Mutating a minibinder against hydroxymyristoyl-ACP dehydratase

A strand at the edge of a protein offers backbone groups that need hydrogen-bond partners, while the nonpolar side chains beside it are best shielded from water. A binder must meet both demands in one shape. That is the problem on hydroxymyristoyl-ACP dehydratase from a Gammaproteobacteria bacterium, where a strand runs beside a short helix and several charged residues line the site. Every structure and binding outcome here is a prediction from modeled complexes, not a measurement.

Target sequence: MNNLPIELTAPIIVPRDHPSLADHFPSRPVAPGALVLDLMISAYLARFPQKKLVEIVVAKFLQPVAPAVVYTLTVSKGKNGSLVFKLLDANNHLLLTAAMRFEPR

Starting binder, 70 residues: DRLYRIFLEAINLVLEYVEENGIPEEIEAKLNLESKKIYFRIGGEKEYTLEEYFKKYGKKKFKEILREFQ

A model of the two together, with the target as the first chain:
């Protein structure tokens, strides 16, 4: 059995009618980067509600995220007790990556 | 979590600034909830705290964020 470090795989989608998109829809069909990051963290905490965020060691915003498109979040073990979050499109292109630290509540 | 919400707002303002000014560089952001520090880096340049970033770029929107931070 492969001992893979993946802790979570989950879909991420920003609905087309999300309230935070009102200012962006006429000029750019792009989800705000902070919203996407918040959704990724929320997905992790929904699965592991006994945890709390203590640090975002680094978050890198690599490519724009479109609303109404389903992306894949993966969360895996990283260095020094950090977790590595990756948001991937259907072609495995990386749109957002972050190293984060969580602790028990 | 007030600091976390300030961090999310600051990310969006930094990303908007980069787009509005046609800066073709990626953004790195850091948050430490224990030490209460927020940092940003645009491209490969120097890392800035939230306060240093405000002083360097001087935008009115950043004053609003700093007011909420304090």

The binder lays its first helix against target Ala34, Asp38 and Phe61, and pairs its first strand with the target backbone between Val54 and Phe61. Each round mutates the working design, meaning the best one so far, and is compared with it.

Round 1. Predicted affinity with E26T: no departure from the working design. Binder Glu26, in the loop before the strand, only grazes target Phe61 and Leu62. The shorter, branched Thr rests against Leu62, but this small contact brings no evident benefit, and the starting design stays.

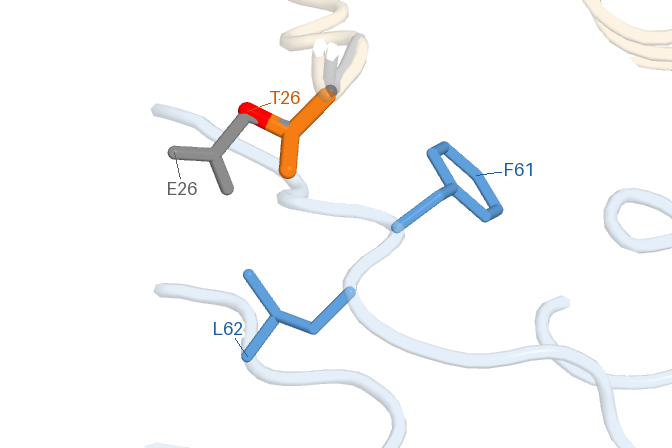
E26T beside target Phe61 and Leu62, with the old side chain gray, the new one orange and target residues blue. These views use one predicted model apiece and draw its polar contacts as dashes; the discussion ignores those that don't recur across predictions.

Round 2. N12W+L15Y+K30W is predicted to be very unfavorable for binding. On the binder helix, Trp12 trades a hydrogen bond to the target Ala34 backbone for contact with Pro32, and Tyr15 loses the hold that Leu had on Phe61. On the strand, Trp30 keeps target Val57 and Val58 and adds a backbone hydrogen bond to Val57. The large rings may fit poorly, though none can be blamed individually.

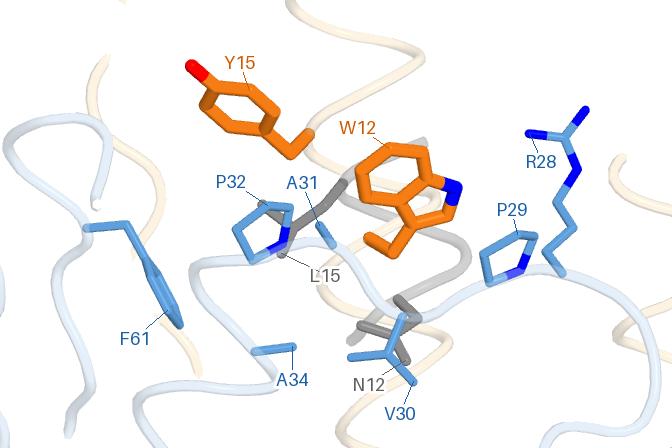
N12W and L15Y near target Pro32, Ala34 and Phe61.

Round 3. Modeling suggests that, upon E19Y+K30I+L33M, the binder loses affinity for the target. Tyr19 cannot replace the helix's salt bridge from Glu19 to target Arg28. Ile30 reaches Val57 but not Val58, and Met33, just past the strand, stays with Val54 but releases Leu53. Binder Glu26 gains contact with Leu62, yet each mutated position gives something up, which plausibly explains the decline.

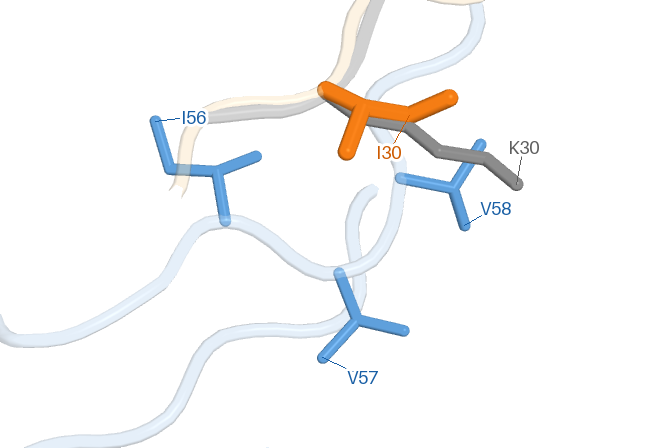
K30I beside target Ile56, Val57 and Val58.

Round 4. If R5A+F7L+I27L is engineered into this binder, the target is expected to find it a much looser partner. Ala5 removes the helix's salt bridge to target Asp38, and Leu7 hardly reaches Ile56, which the Phe ring covered. Leu27 keeps the strand's backbone bond to Phe61 and adds packing there, while binder Glu26 again meets Leu62. The helix losses are the likelier cause, but they are not tested separately.

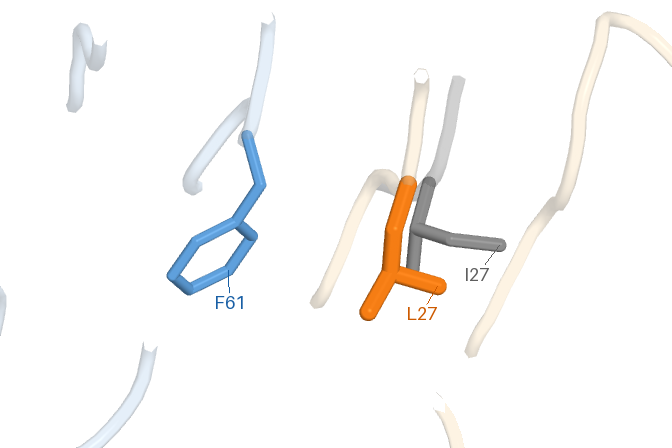
I27L beside target Phe61.

Round 5. Versus the working design, the L15E variant is predicted to be the stronger binder. Leu15 lies against target Phe61, whereas Glu15 hydrogen-bonds to the backbone of Gly33, at the start of the target helix. Helix starts expose backbone NH groups that suit a carboxylate, a likely reason for the gain. It comes even though binder Asn12 loses Ala34 and Glu19 loses its salt bridge to Arg28. L15E is carried forward.

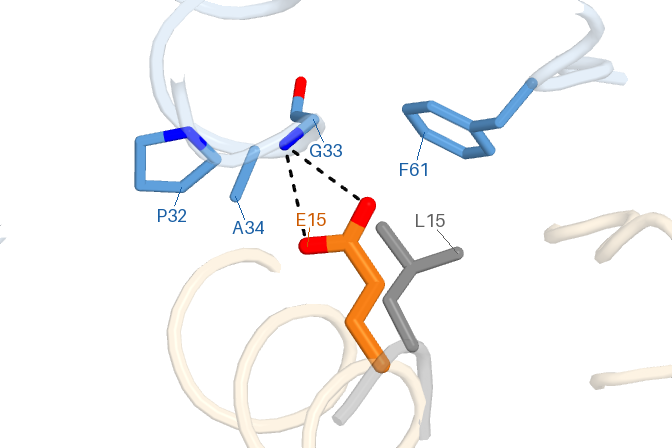
L15E among target Pro32, Gly33, Ala34 and Phe61.

Round 6. The modeled interface after E15D+E28I+A29V is plausibly less stable. Asp15 keeps the charge but, being one carbon shorter, only brushes target Phe25, Pro32 and Gly33 and loses the hydrogen bond. On the strand, Ile28 keeps Lys60 but drops Val58, while Val29 retains its backbone bond to Ala59 and adds contact with Phe61. Binder Phe7 gains Leu37, and Asn32 bonds to Glu55. Reach at position 15 may outweigh these gains, though the strand mutations could also contribute.

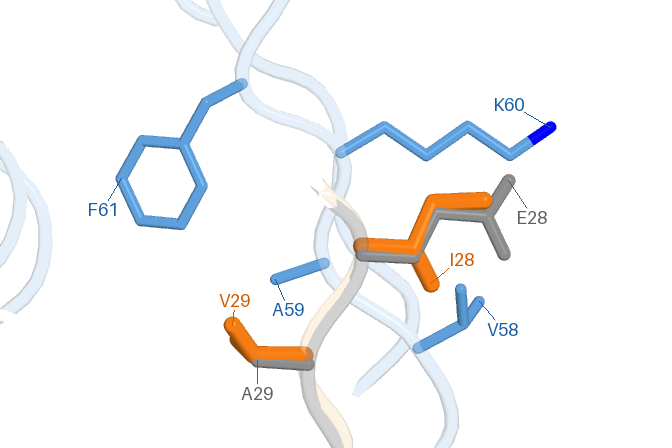
A29V and E28I along target Val58, Ala59, Lys60 and Phe61.

Round 7. Computed affinity with G44D: essentially level with the working design. This binder loop position makes no lasting contact with the target as either Gly or Asp, so the added charge has no partner there. Gly44 stays.

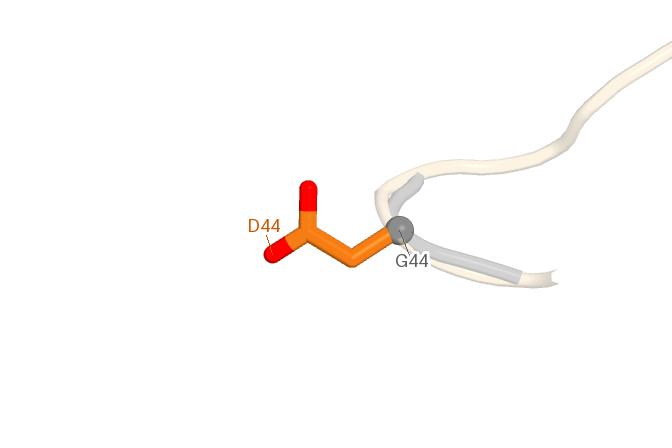
G44D, with no target residue close enough to be drawn.

Round 8. I11M+E15M+I27V is predicted to be unfavorable for binding. On the helix, Met11 adds target Leu37 to its contacts with Ala34 and Phe61, and Met15 exchanges the Gly33 hydrogen bond for packing against Phe61. The smaller Val27 keeps its backbone bond to Phe61 but loses the side-chain contact Ile now makes. Binder Phe7 and Asn32 make the same gains as in round 6. Extra nonpolar contact apparently fails to repay the losses at positions 15 and 27.

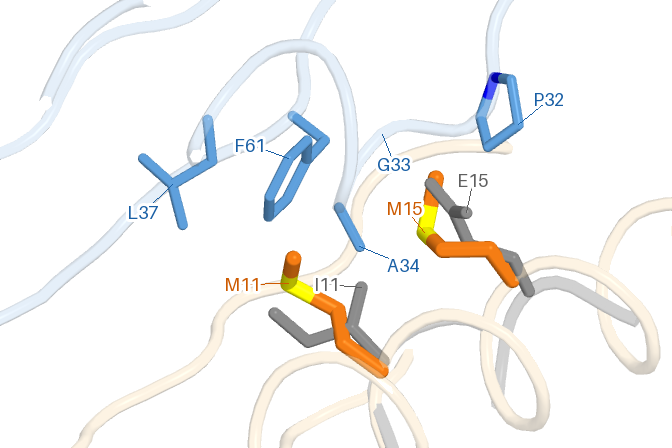
I11M and E15M near target Gly33, Ala34, Leu37 and Phe61.

Round 9. Modeling suggests that the binder retains its affinity upon E26M. Binder Glu26 by now rests against target Leu62, and Met extends that contact to Lys60. As with Thr, the change makes little difference, suggesting a tolerant position at the rim. The mutation is not kept.

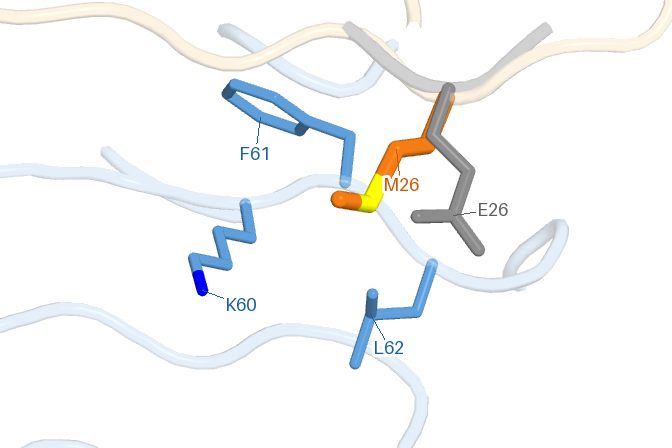
E26M beside target Lys60, Phe61 and Leu62.

Round 10. With L8M in the binder, the target is expected to find it an unchanged partner. Met8 preserves the helix's contacts with target Ala34 and Asp38 and also reaches Leu37, while binder Asn32 gains a hydrogen bond to Glu55. The two similarly sized nonpolar side chains seem to do the same job, and Leu8 stays.

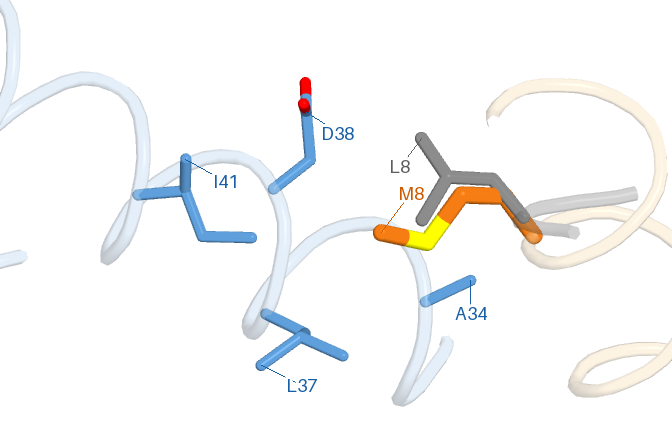
L8M facing target Ala34, Leu37, Asp38 and Ile41.

Round 11. Versus the working design, the F7M variant is probably the weaker binder in the model. Met7 still touches target Ile56, but binder Glu34, far along the chain, loses its salt bridge to Arg101. The contacts alone do not explain this well. A rigid ring may brace the binder helix against the paired strands better than a flexible chain does.

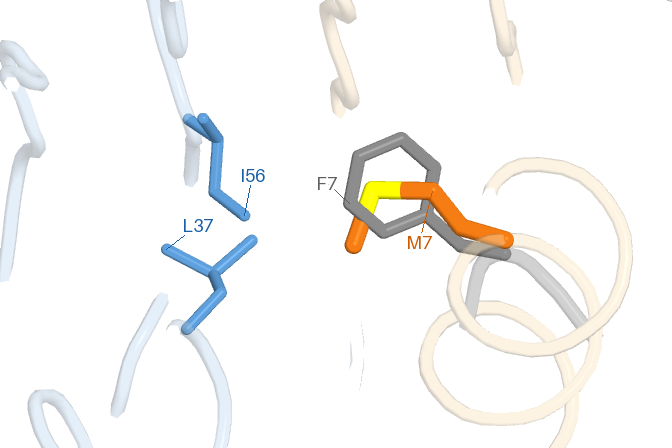
F7M near target Leu37 and Ile56.

Round 12. The interface after Y4H+A29Y+L33W is predicted to be far less stable. The modeling finds no reliable placement for this binder, so only the old contacts can be read. Tyr4 hydrogen-bonds to target Asp38 and lies against Ile41 and Leu53, Ala29 pairs with the Ala59 backbone, and Leu33 holds Leu53 and Val54. Shrinking the first while enlarging the others may disrupt the fit along the whole site.

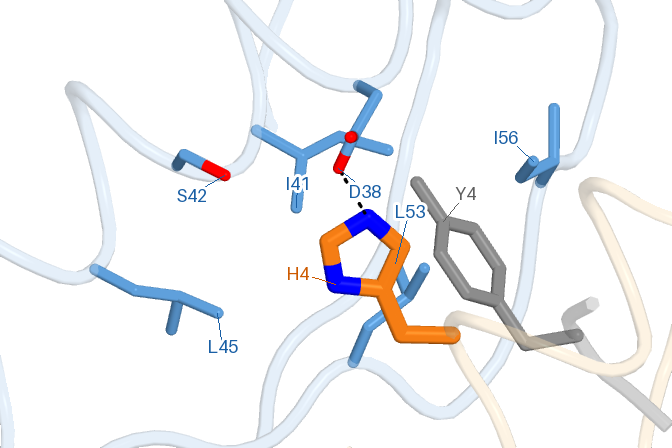
Y4H with target Asp38, Ile41, Leu53 and Ile56 nearby.

Round 13. Predicted affinity with D1S+E26T+E45G: an improvement over the working design. Binder loop positions 1 and 45 stay clear of the target before and after, and Thr26 touches Leu62 just as Glu does. The contacts therefore do not explain the gain, and E26T alone was neutral in round 1. Removing three negative charges might alter overall electrostatics or the binder's own fold. All three mutations are carried forward.

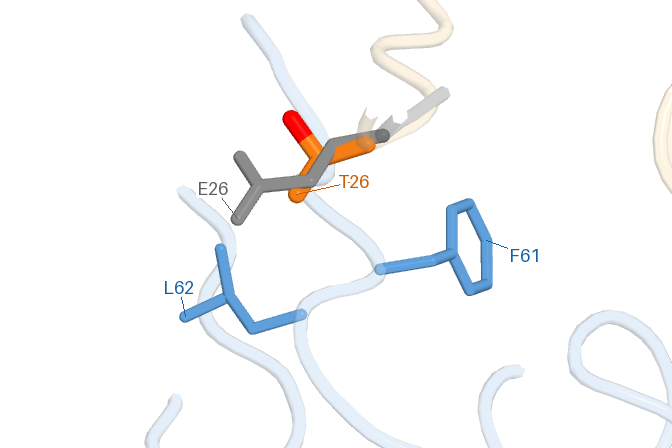
E26T beside target Phe61 and Leu62.

Round 14. N32P is predicted to be strongly unfavorable for binding. Asn32 ends the binder strand against target Glu55, while Pro only skims Glu55 and Ile56. Neighboring Leu33 loses both Leu53 and its backbone bond to Val54, and binder Glu34 loses its bridge to Arg101. New contacts from Tyr4 to Ile56 and Leu33 to Glu55 do not compensate. Proline restricts backbone angles and probably bends this segment out of its pairing.

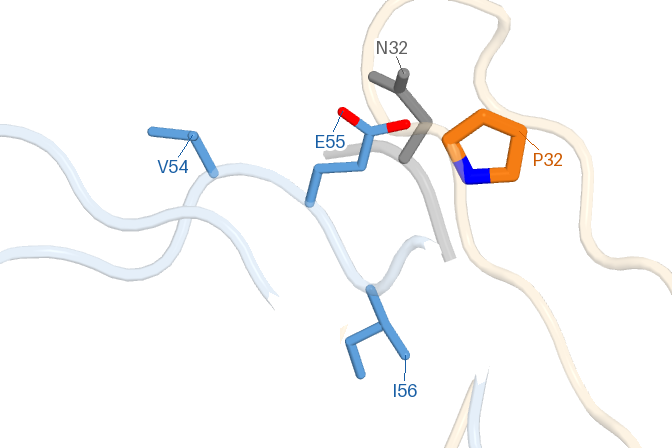
N32P along target Val54, Glu55 and Ile56.

Round 15. Modeling suggests that, upon F7L+L31H+L33V, the binder loses a great deal of affinity. No trustworthy complex emerges, leaving the new contacts unknown. In the working design, Phe7 covers target Leu37 and Ile56, Leu31 pairs with and leans against Ile56, and Leu33 does likewise with Val54 while touching Leu53. Two smaller side chains and a polar His could together undo this hydrophobic cluster.

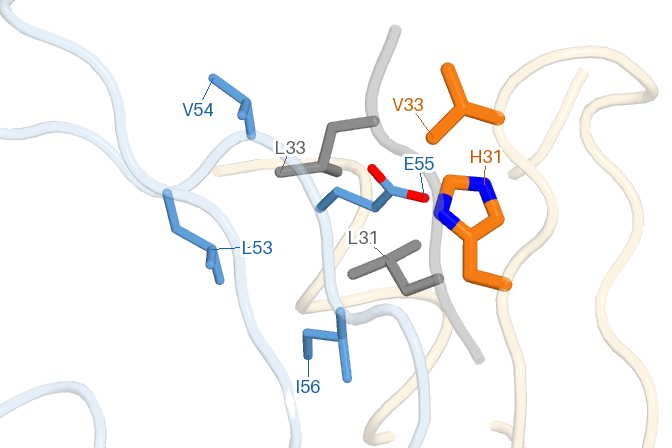
L31H and L33V along target Leu53, Val54, Glu55 and Ile56.

Round 16. If E34Q is introduced, the target is expected to hold the binder about as tightly as before. Binder Glu34, in the loop after the strand, forms a salt bridge with target Arg101 but also sits near the negative Glu103. Neutral Gln only lightly contacts these residues and Val54. Attraction and repulsion may roughly cancel, and Glu34 stays.

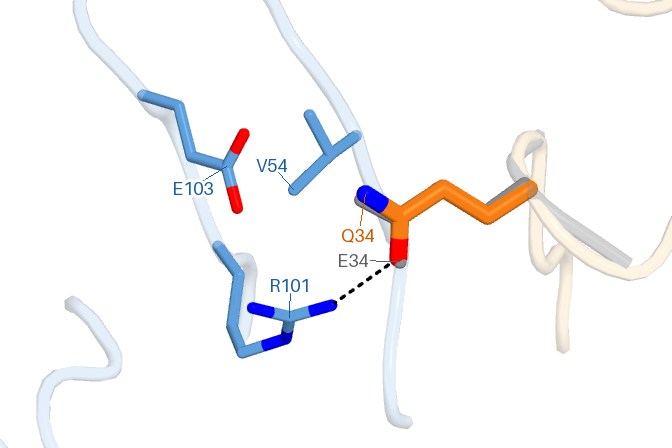
E34Q near target Val54, Arg101 and Glu103.

Round 17. Versus the working design, E28S is predicted to give an equally good binder. On the strand, both Glu28 and the small Ser touch target Lys60, so neither length nor charge seems essential here. The mutation is not kept.

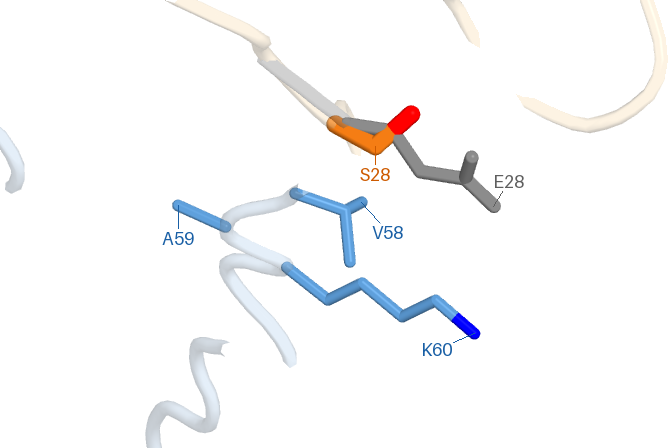
E28S beside target Val58, Ala59 and Lys60.

The best design overall comes from round 13 and carries D1S+L15E+E26T+E45G. It is predicted to bind better than the starting design, and its interface is modeled with confidence.

Final binder: SRLYRIFLEAINLVEEYVEENGIPETIEAKLNLESKKIYFRIGGGKEYTLEEYFKKYGKKKFKEILREFQ

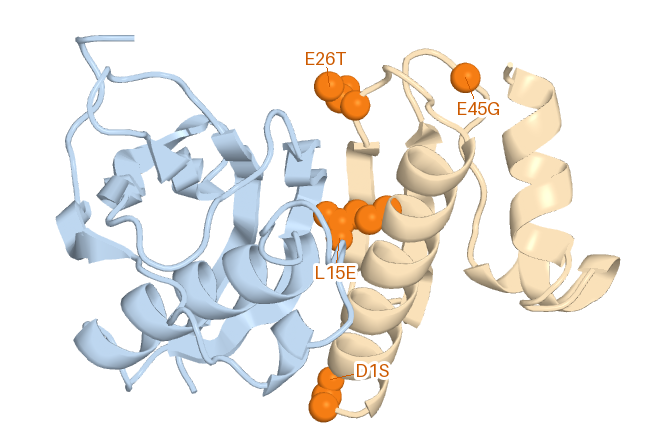
The final complex, with the target pale blue, the binder pale orange and side chains that differ from the start as orange spheres.

For this target, the predictions favor an unbroken strand pairing, with binder positions 27, 29, 31 and 33 bonded to the backbones of target Phe61, Ala59, Ile56 and Val54. Beside it they favor nonpolar cover: Phe7 over target Leu37 and Ile56, Leu or Met at 8 against Ala34, Ile11 and Ile27 around Phe61, and Leu31 and Leu33 over Ile56 and Leu53. Tyr4 adds packing and a hydrogen bond to target Asp38. Apart from positions 7 and 8, these side-chain preferences rest on combined mutations and are less certain.

The clearest polar preference is Glu15, which has the length and chemistry to bond to the target Gly33 backbone. Binder positions 26, 28, 34 and 44 tolerate the replacements tried. The predictions argue against proline at 32, Met in place of Phe7, and combinations that add several bulky rings or thin out the hydrophobic cluster around target Ile56.